# Tuning a nanobody against BolA, swap by swap

The target is BolA from Hyphomicrobiales, a small protein annotated as a transcriptional regulator. The site combines a helical face, a neighboring strand and nearby loops.

Target sequence: MAMSAHEIETLICESIPNTTVIIRDLAGDGEHYAAEVISESFRGKSRIQQHKMVYDALKGNMGNVLHALALQTSIPK

Starting nanobody: QVQLVESGGGVVQPGRSLRLSCAASGSTFVIFGVGWYRQAPGKQRELVASIDVIDDTINYADSVKGRFTISRDNSKNTMYLQMNSLKPEDTAVYYCYAVALSPISSGIYMMRKYWGQGTQVTVSS

Structure prediction before any mutation:
Amino acid sequence: MAMSAHEIETLICESIPNTTVIIRDLAGDGEHYAAEVISESFRGKSRIQQHKMVYDALKGNMGNVLHALALQTSIPK
Amino acid sequence: QVQLVESGGGVVQPGRSLRLSCAASGSTFVIFGVGWYRQAPGKQRELVASIDVIDDTINYADSVKGRFTISRDNSKNTMYLQMNSLKPEDTAVYYCYAVALSPISSGIYMMRKYWGQGTQVTVSS
């Protein structure tokens, strides 16, 4: 079962407030994505913590349907 | 790369116990989550147990709650699945997994799931 980019964006935005997600399907297979996630909620957190917040937002789909996510996190300007 | 090495599978009688081990090795990675899936013949692979490595939250499939215990030893980079009161329906290939973060370029990281090769658990008389 594949996930759409929209489903992934929705999960992230529902879990992490004030978040912008820029996402593309790398292989067109719904399993390999690249995302930039921008949120004020990342302020004061380490890079690893920021990526963990995204992992948690995916609600276990990283590891079931979603096989790989190339991820960049940042704080809004 | 993350490499996962499983051990502890075998053939046991119903009601007995087994302990599976999964050792993680490799360079330059951060692990977010670890756990076990299993796949019985003709069925989809299903989650058995997981640990969130950052906050130590543990989840179990309903079918194994109260019988299976997942744990890890950070000093050995190893996780375990203690399987008690085994039933014939627990027969499956058990796969450990890890979700890890690896750098791929400046400011960009790959979050990927890695799998072990699987270990057979057979519960039968």
């Amino acid at each position: 079962m594949a996930m759409s980019a929209h489903e992934i964006e929705t999960l992230i935005c529902e879990s992490i407030p004030n978040t912008t997600v820029i996402i593309r399907d790398l292989a067109g297979d719904g399993e390999h994505y690249a995302a930039e996630v921008i949120s004020e909620s990342f302020r004061g957190k380490s890079r690893i913590q920021q990526h963990k917040m995204v992992y948690d937002a995916l609600k276990g789909n990283m590891g079931n349907v979603l096989h790989a996510l190339a991820l960049q996190t940042s704080i809004p300007k | 790369q993350v490499q996962l090495v499983e051990s502890g599978g075998g053939v046991v009688q119903p009601g007995r116990s087994l302990r599976l081990s999964c050792a993680a090795s490799g360079s330059t990675f951060v692990i977010f989550g670890v756990g076990w899936y299993r796949q019985a013949p003709g069925k989809q692979r299903e989650l058995v147990a997981s640990i969130d490595v950052i906050d130590d939250t543990i989840n179990y499939a309903d079918s194994v709650k109260g019988r299976f215990t997942i744990s890890r030893d950070n000093s050995k980079n190893t996780m375990y699945l203690q399987m008690n009161s085994l039933k014939p329906e627990d027969t499956a290939v058990y796969y450990c997994y890890a979700v890890a973060l690896s750098p791929i370029s400046s400011g960009i990281y790959m979050m990927r799931k890695y799998w072990g090769q699987g270990t057979q658990v057979t519960v039968s008389s």

Every structure and binding outcome here comes from computation, not measurement. Numbering runs sequentially along each chain, with no antibody scheme, and residues belong to the nanobody unless marked as the target's.

The target's helical face runs from Arg47 to Asp56 and its strand from Ala68 to Gln72, with Met62 in a loop between them. The nanobody meets the helix with all three CDRs, while CDR3 also pairs with the strand. Each trial is compared with the best design so far, the working design.

## Trial 1

The Phe32Leu + Met110Arg + Met111Leu variant shows poorer predicted binding. In CDR1, Phe32 rests against target His51, Lys52 and Tyr55, whereas the smaller leucine reaches only Lys52. In CDR3, Arg110 keeps target Ala68 but gives up Leu69 and Ala70, although Leu111 picks up Leu69. Tyr37 and Lys113 also lose hydrogen bonds to the target loop. Thinner packing may explain the decline.

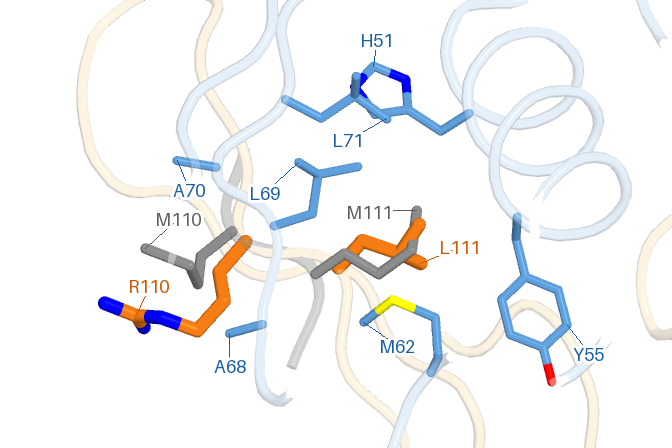
Met111Leu and Met110Arg near target Tyr55, Met62 and Ala68 to Leu71, with old side chains gray, new ones orange and target residues blue. Only one of the repeated predictions is pictured each time, with dashes for its possible hydrogen bonds; the description keeps to bonds found in a majority of the models.

## Trial 2

With Ile54Ala + Gly107Ser, the modelled interaction is essentially undisturbed. Shortening Ile54 in CDR2 removes most of its contact with target Lys52, and Ser107, like the glycine, only grazes the strand. Neither position seems decisive here, and the starting design stays.

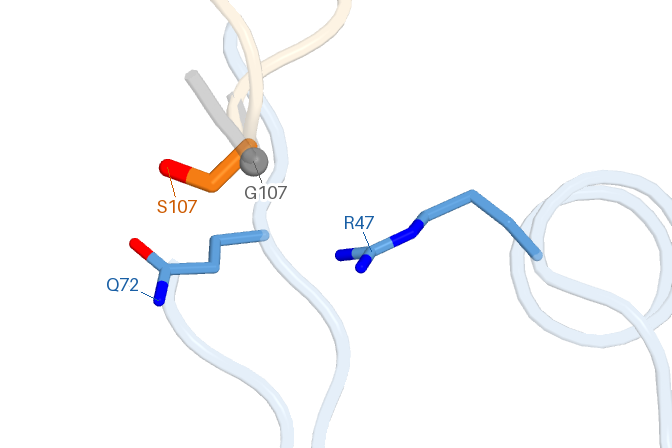
Gly107Ser beside target Arg47 and Gln72.

## Trial 3

In the Val99Ile + Ile108Val + Met110Glu variant, the binder's predicted hold is about the same. Ile99 meets target Tyr55 and Met62 just as valine does, and position 108 trades target Gln72 for Ala70. Glu110 retains only target Ala68, so some packing along the strand appears dispensable. The swaps are not kept.

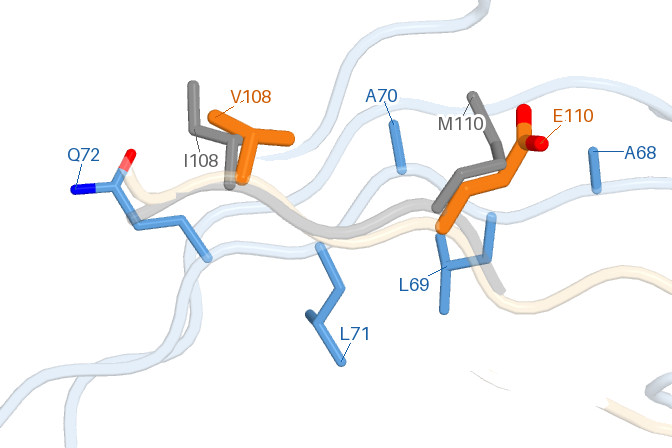
Met110Glu and Ile108Val along target Ala68 to Gln72.

## Trial 4

The expectation is that Phe32Tyr + Val99Thr + Tyr109Pro greatly weakens binding. No reliable complex emerges, so only the old contacts offer clues. Tyr109 lies against target Arg47 and His51 and makes a backbone hydrogen bond with target Leu71. Proline lacks both the aromatic ring and the backbone NH, making it a plausible culprit, though the other swaps add hydroxyls near target Tyr55.

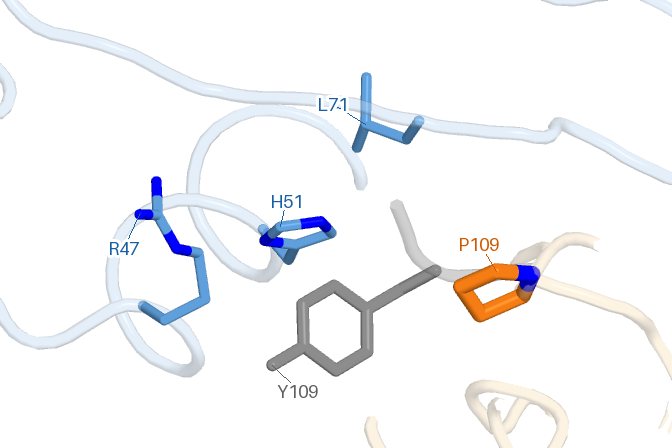
Tyr109Pro overlaid on the earlier pose, with target Arg47, His51 and Leu71.

## Trial 5

For predicted binding, Asp52Gln + Val99Ile + Leu101Tyr is roughly neutral. Gln52 forfeits a salt bridge to target Lys52 but also removes a negative charge near target Asp56. Tyr101 adds a hydrogen bond to target His51 and reaches target Ile48, which Val30 leaves. Gains and losses may cancel, and the working design stands.

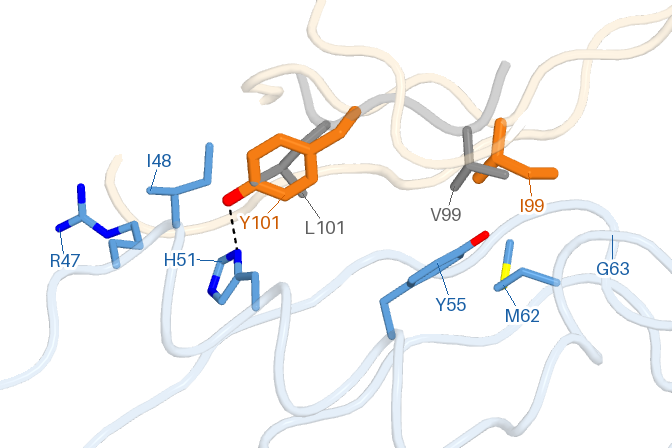
Val99Ile and Leu101Tyr near target Ile48, His51, Tyr55 and Met62.

## Trial 6

The Asp56Gly + Met110Glu + Met111Leu variant shows better predicted binding and becomes the working design. Leu111 preserves the contacts with target Tyr55 and Met62 and the backbone bond to Leu69, while adding Leu71. Branched leucine may fit this hydrophobic patch well. Still, Glu110 covers less of the strand, the loop hydrogen bonds go as in trial 1, and the nanobody's position 56 has no steady contact, so the source of the gain is uncertain.

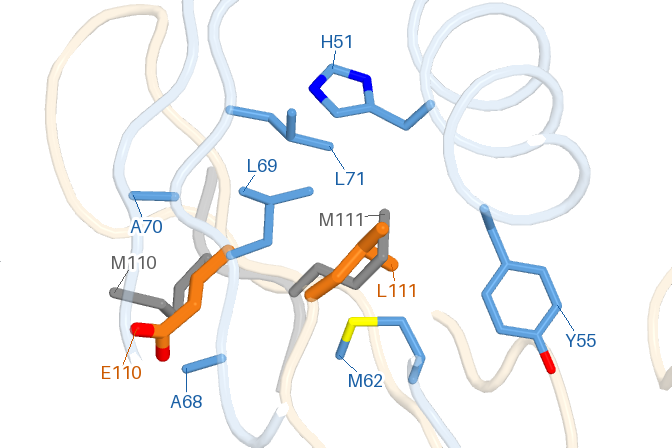
Met111Leu and Met110Glu near target Tyr55, Met62 and Ala68 to Leu71.

## Trial 7

Due to Tyr97Phe + Ile108Phe, the modelled interaction is undermined. Position 97 stays clear of the target. Phe108 presses on target Glu36, Ala70, Leu71 and Gln72, far more contact than isoleucine makes, but the pose shifts. Val99 leaves target Tyr55 and Leu111 loses its backbone bond to target Leu69, suggesting that bulk at the edge disturbs the center.

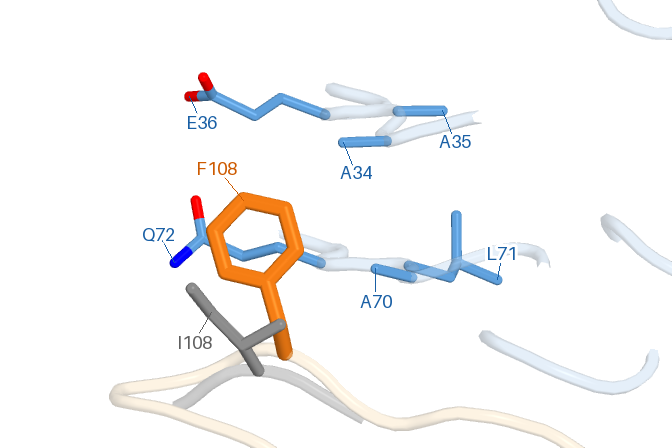
Ile108Phe among target Glu36, Ala70, Leu71 and Gln72.

## Trial 8

In the Phe32Trp + Asp55Ser + Ile108Met variant, the predicted hold is far weaker, with no trustworthy pose. Asp55 and Ile108 only brush the target in the working design, whereas Phe32 nestles among target Ile48, His51, Lys52 and Tyr55. Tryptophan may be too large for that spot.

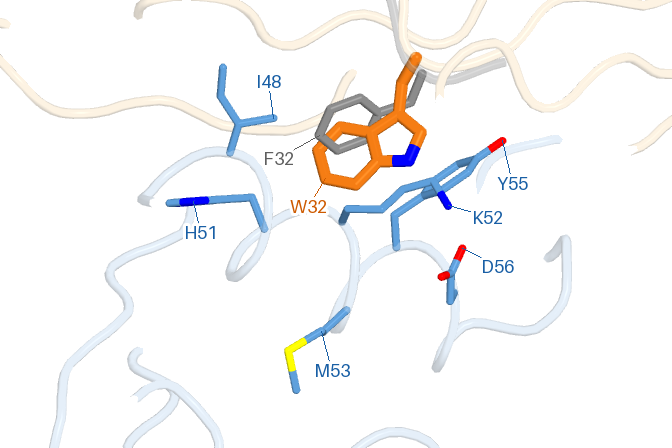
Phe32Trp overlaid on the earlier pose, with target Ile48, His51, Lys52 and Tyr55.

## Trial 9

The forecast is that Ile54Val + Tyr97Val + Leu111Pro sharply weakens binding. The complex cannot be placed with confidence. Since position 54 tolerates alanine in trial 2, suspicion falls more on Pro111, which cannot donate a backbone hydrogen bond to target Leu69. Losing the Tyr97 ring could also unsettle the nanobody itself.

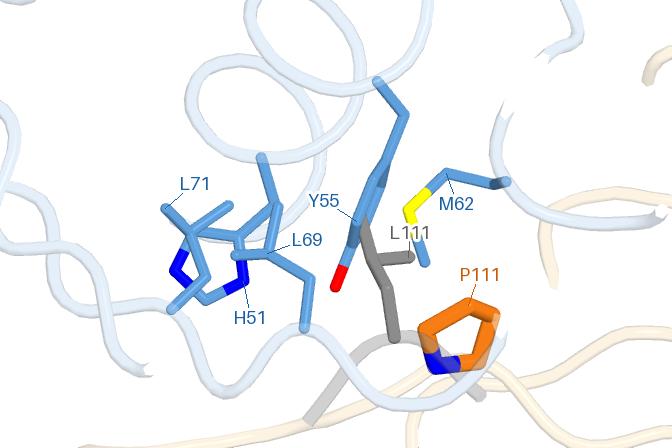
Leu111Pro near target Tyr55, Met62, Leu69 and Leu71.

## Trial 10

For predicted binding, Tyr109Ser + Leu111Glu is severely detrimental, leaving no dependable pose. Serine removes the ring that covers target Arg47 and His51, and glutamate brings a charge to the patch of target Tyr55, Met62 and Leu71. Both can still form backbone bonds, so strand pairing alone is probably not enough.

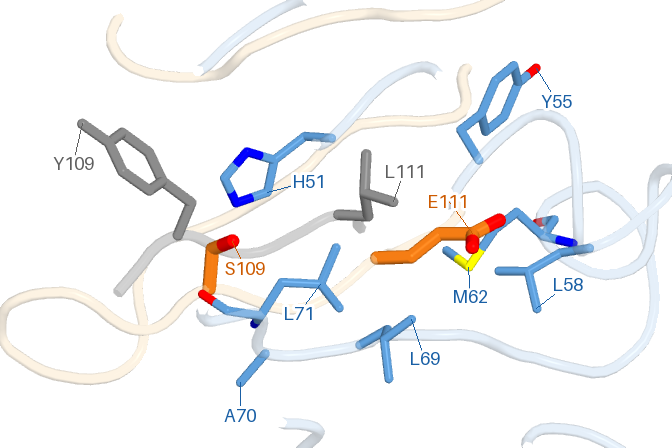
Tyr109Ser and Leu111Glu overlaid on the earlier pose, with target His51, Tyr55, Met62, Leu69 and Leu71.

## Trial 11

The Gly33Ala + Val34Met + Ser102Thr variant shows better predicted binding, and all three swaps carry forward. The contacts do not explain why: position 33 skims target Tyr55 before and after, and the others have no steady partner. Firmer support for the loops is one possibility.

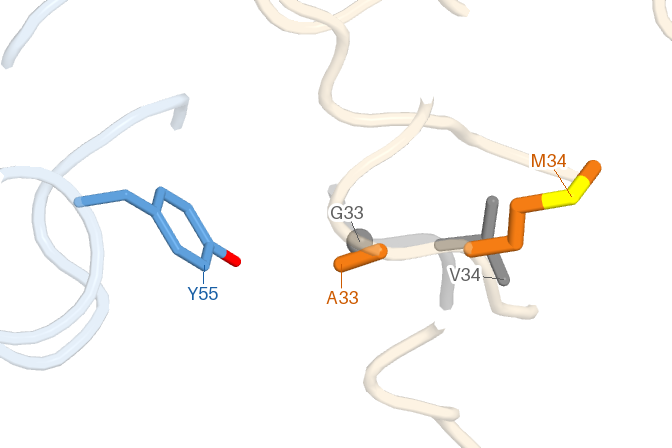
Gly33Ala and Val34Met with target Tyr55.

## Trial 12

Due to Phe32Ile + Ile108Leu, the computed interaction is undermined. Leu108 sits more closely on target Ala70, Leu71 and Gln72, but Ile32 loses target His51 while keeping Lys52 and Tyr55. As in trial 1, an aliphatic side chain seems unable to span the helix as the flat ring does.

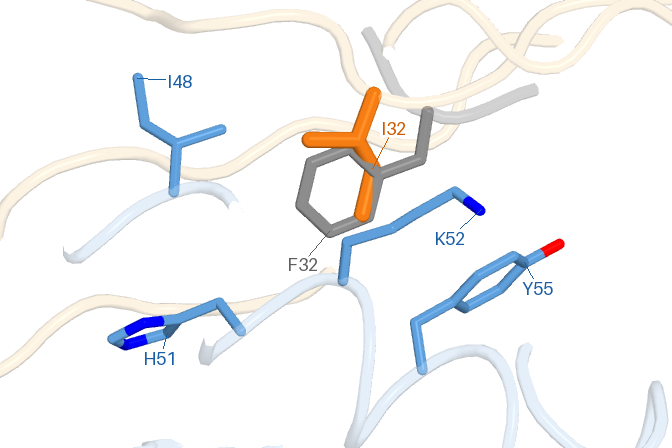
Phe32Ile against target Ile48, His51, Lys52 and Tyr55.

## Trial 13

In the Phe32Gln + Asp55Trp + Val99Phe variant, the predicted hold is much weaker, and no convincing complex forms. Glutamine replaces the ring on the helix with a polar group, Phe99 may crowd target Tyr55, and Trp55 removes a negative charge near target Lys52. Any of these could contribute.

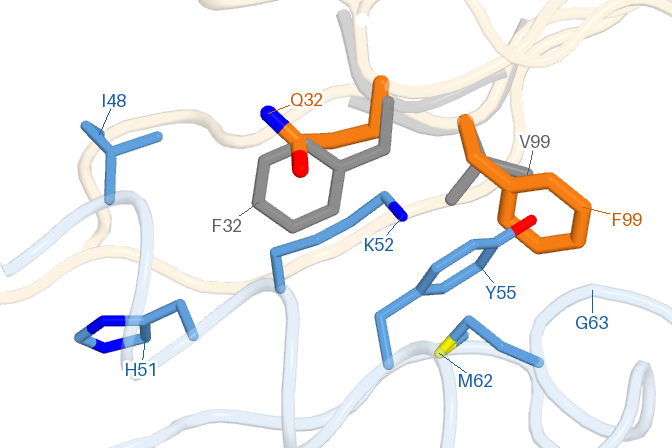
Phe32Gln and Val99Phe overlaid on the earlier pose, with target His51, Lys52, Tyr55 and Met62.

## Trial 14

Phe32Leu + Ala33Leu + Leu111Val is expected to weaken binding drastically, and its pose is unresolved. Leu32 again removes the ring, while Leu33 adds bulk near target Tyr55. Valine at 111 is hydrophobic but may be too short to bridge target Tyr55, Met62 and Leu71.

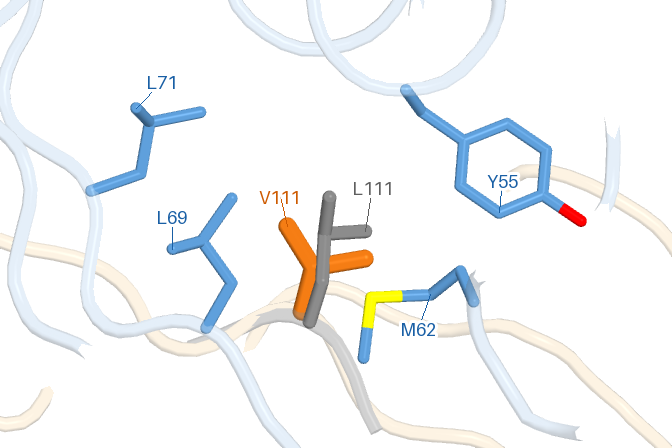
Leu111Val near target Tyr55, Met62, Leu69 and Leu71.

## Trial 15

For predicted binding, Val99Ile + Glu110Met is beneficial, and the pair joins the working design. Ile99 reaches target Met62 as well as Tyr55, now valine's only partner. The restored Met110 extends from target Ala68 to Leu69 and Ala70, and Ile108 settles against target Gln72. Methionine plausibly suits this nonpolar stretch, though earlier trials show glutamate is tolerated.

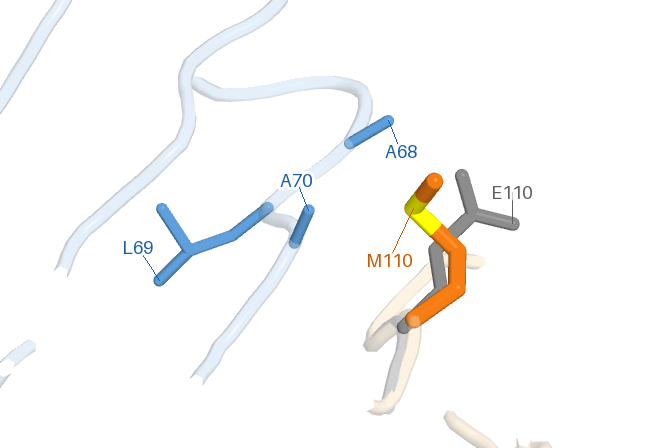
Glu110Met along target Ala68, Leu69 and Ala70.

## Trial 16

The Val30Arg + Asp52Lys + Gly107Trp variant shows far poorer predicted binding, with no credible pose. Lys52 turns a salt bridge with the target's own Lys52 into likely repulsion, a harsher change than the glutamine of trial 5. Arg30 also puts charge beside target Ile48, and Trp107 adds great bulk, so blame cannot be assigned.

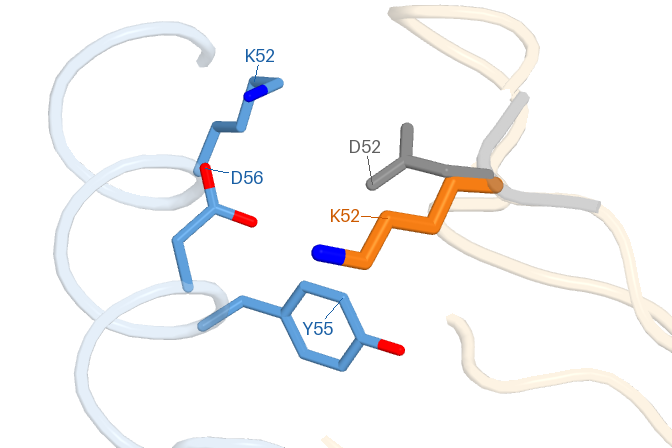
Asp52Lys facing target Lys52, Tyr55 and Asp56.

## Trial 17

Due to Ala33Leu + Ile104Trp + Arg112Tyr, the modelled interaction is reinforced, and the swaps are adopted. Trp104 rests on target Ala70, which isoleucine only grazes, and Tyr112 adds target His67 to the existing Ala68 contact. Both rings plausibly extend coverage around the strand, and Asp55 gains a salt bridge to target Lys52. Leu33 still only skims target Tyr55, and its presence here suggests it is not the sole problem in trial 14.

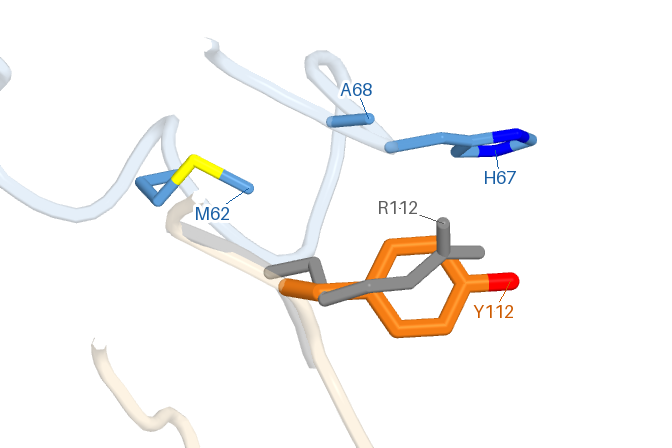
Arg112Tyr near target Met62, His67 and Ala68.

## Trial 18

In the Val30Ile + Leu101Ser + Gly107Ser variant, the predicted hold is far weaker. Ile30 keeps target Ile48, and Ser107, tolerated in trial 2, now meets target Gln72. Ser101 exchanges packing on target His51 for a hydrogen bond, and Leu111 slips off target Tyr55. Tyr101 in trial 5 both packs and bonds, so lost bulk is a reasonable suspect.

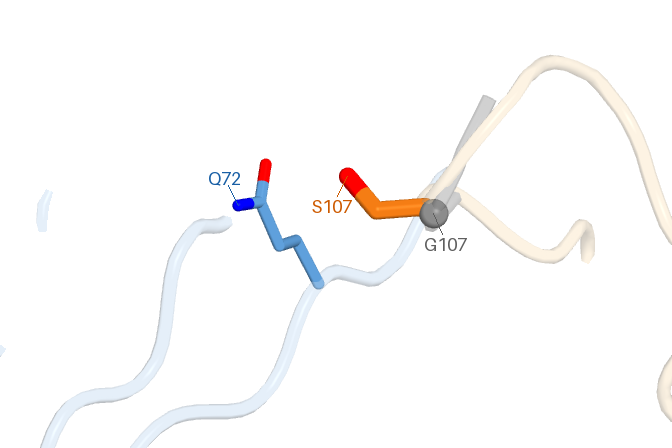
Gly107Ser beside target Gln72.

## Trial 19

The prediction is that Val30Tyr + Ile108Leu + Tyr112Ile weakens binding substantially. Tyr30 retains target Ile48, but Leu108 lets go of target Ala70 and Ile112 of target His67. The Asp55 salt bridge and Leu111's packing on target Leu69 also disappear. Undoing much of what trial 17 adds may account for the drop.

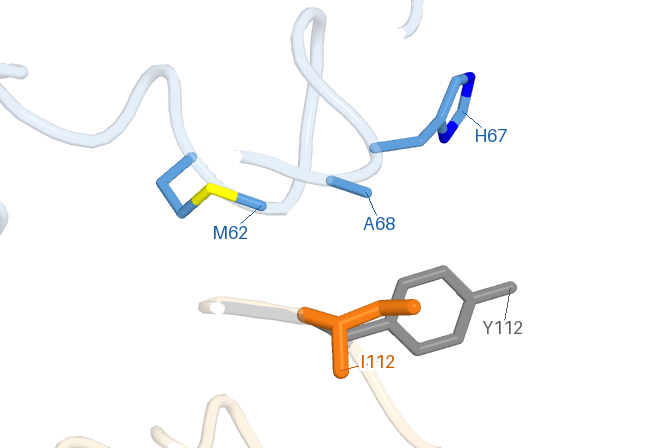
Tyr112Ile near target Met62, His67 and Ala68.

## What BolA wants from a binder

The best design comes from trial 17, with a confidently modelled interface and far better predicted binding than the start. It carries Gly33Leu + Val34Met + Asp56Gly + Val99Ile + Ser102Thr + Ile104Trp + Met111Leu + Arg112Tyr.

Final sequence: QVQLVESGGGVVQPGRSLRLSCAASGSTFVIFLMGWYRQAPGKQRELVASIDVIDGTINYADSVKGRFTISRDNSKNTMYLQMNSLKPEDTAVYYCYAIALTPWSSGIYMLYKYWGQGTQVTVSS

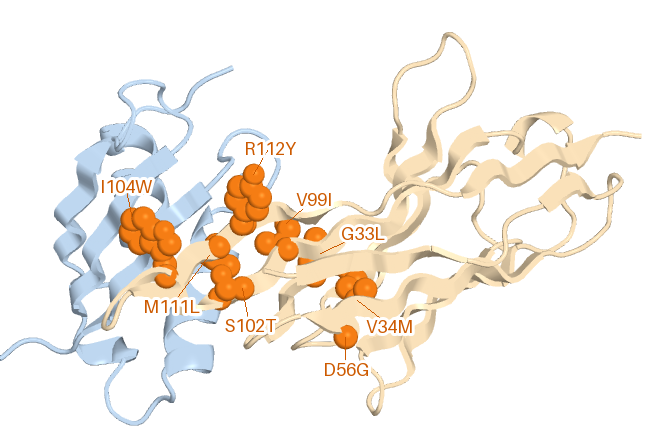
The final complex, with the target pale blue, the binder pale orange and side chains that differ from the start as orange spheres.

The predictions favor a CDR3 that pairs with the target strand while packing against the helix. Tyr109 and Leu111 do both, bonding to the backbones of target Leu71 and Leu69 respectively. Position 109 appears to need its ring, and 111 a long hydrophobic side chain, joined by Ile99 against target Tyr55 and Met62. Met110, Trp104 and Tyr112 round out the cover from target His67 to Ala70.

On the helix, the models favor phenylalanine at 32, a small hydrophobic residue at 30, enough bulk at 101 to pack on target His51, and aspartates at 52 and 55 facing target Lys52.

They argue against replacing Phe32, putting proline or polar side chains at 109 or 111, placing positive charge opposite target Lys52, and crowding position 108. Because the swaps come in groups, these preferences remain inferences, firmest where several trials agree.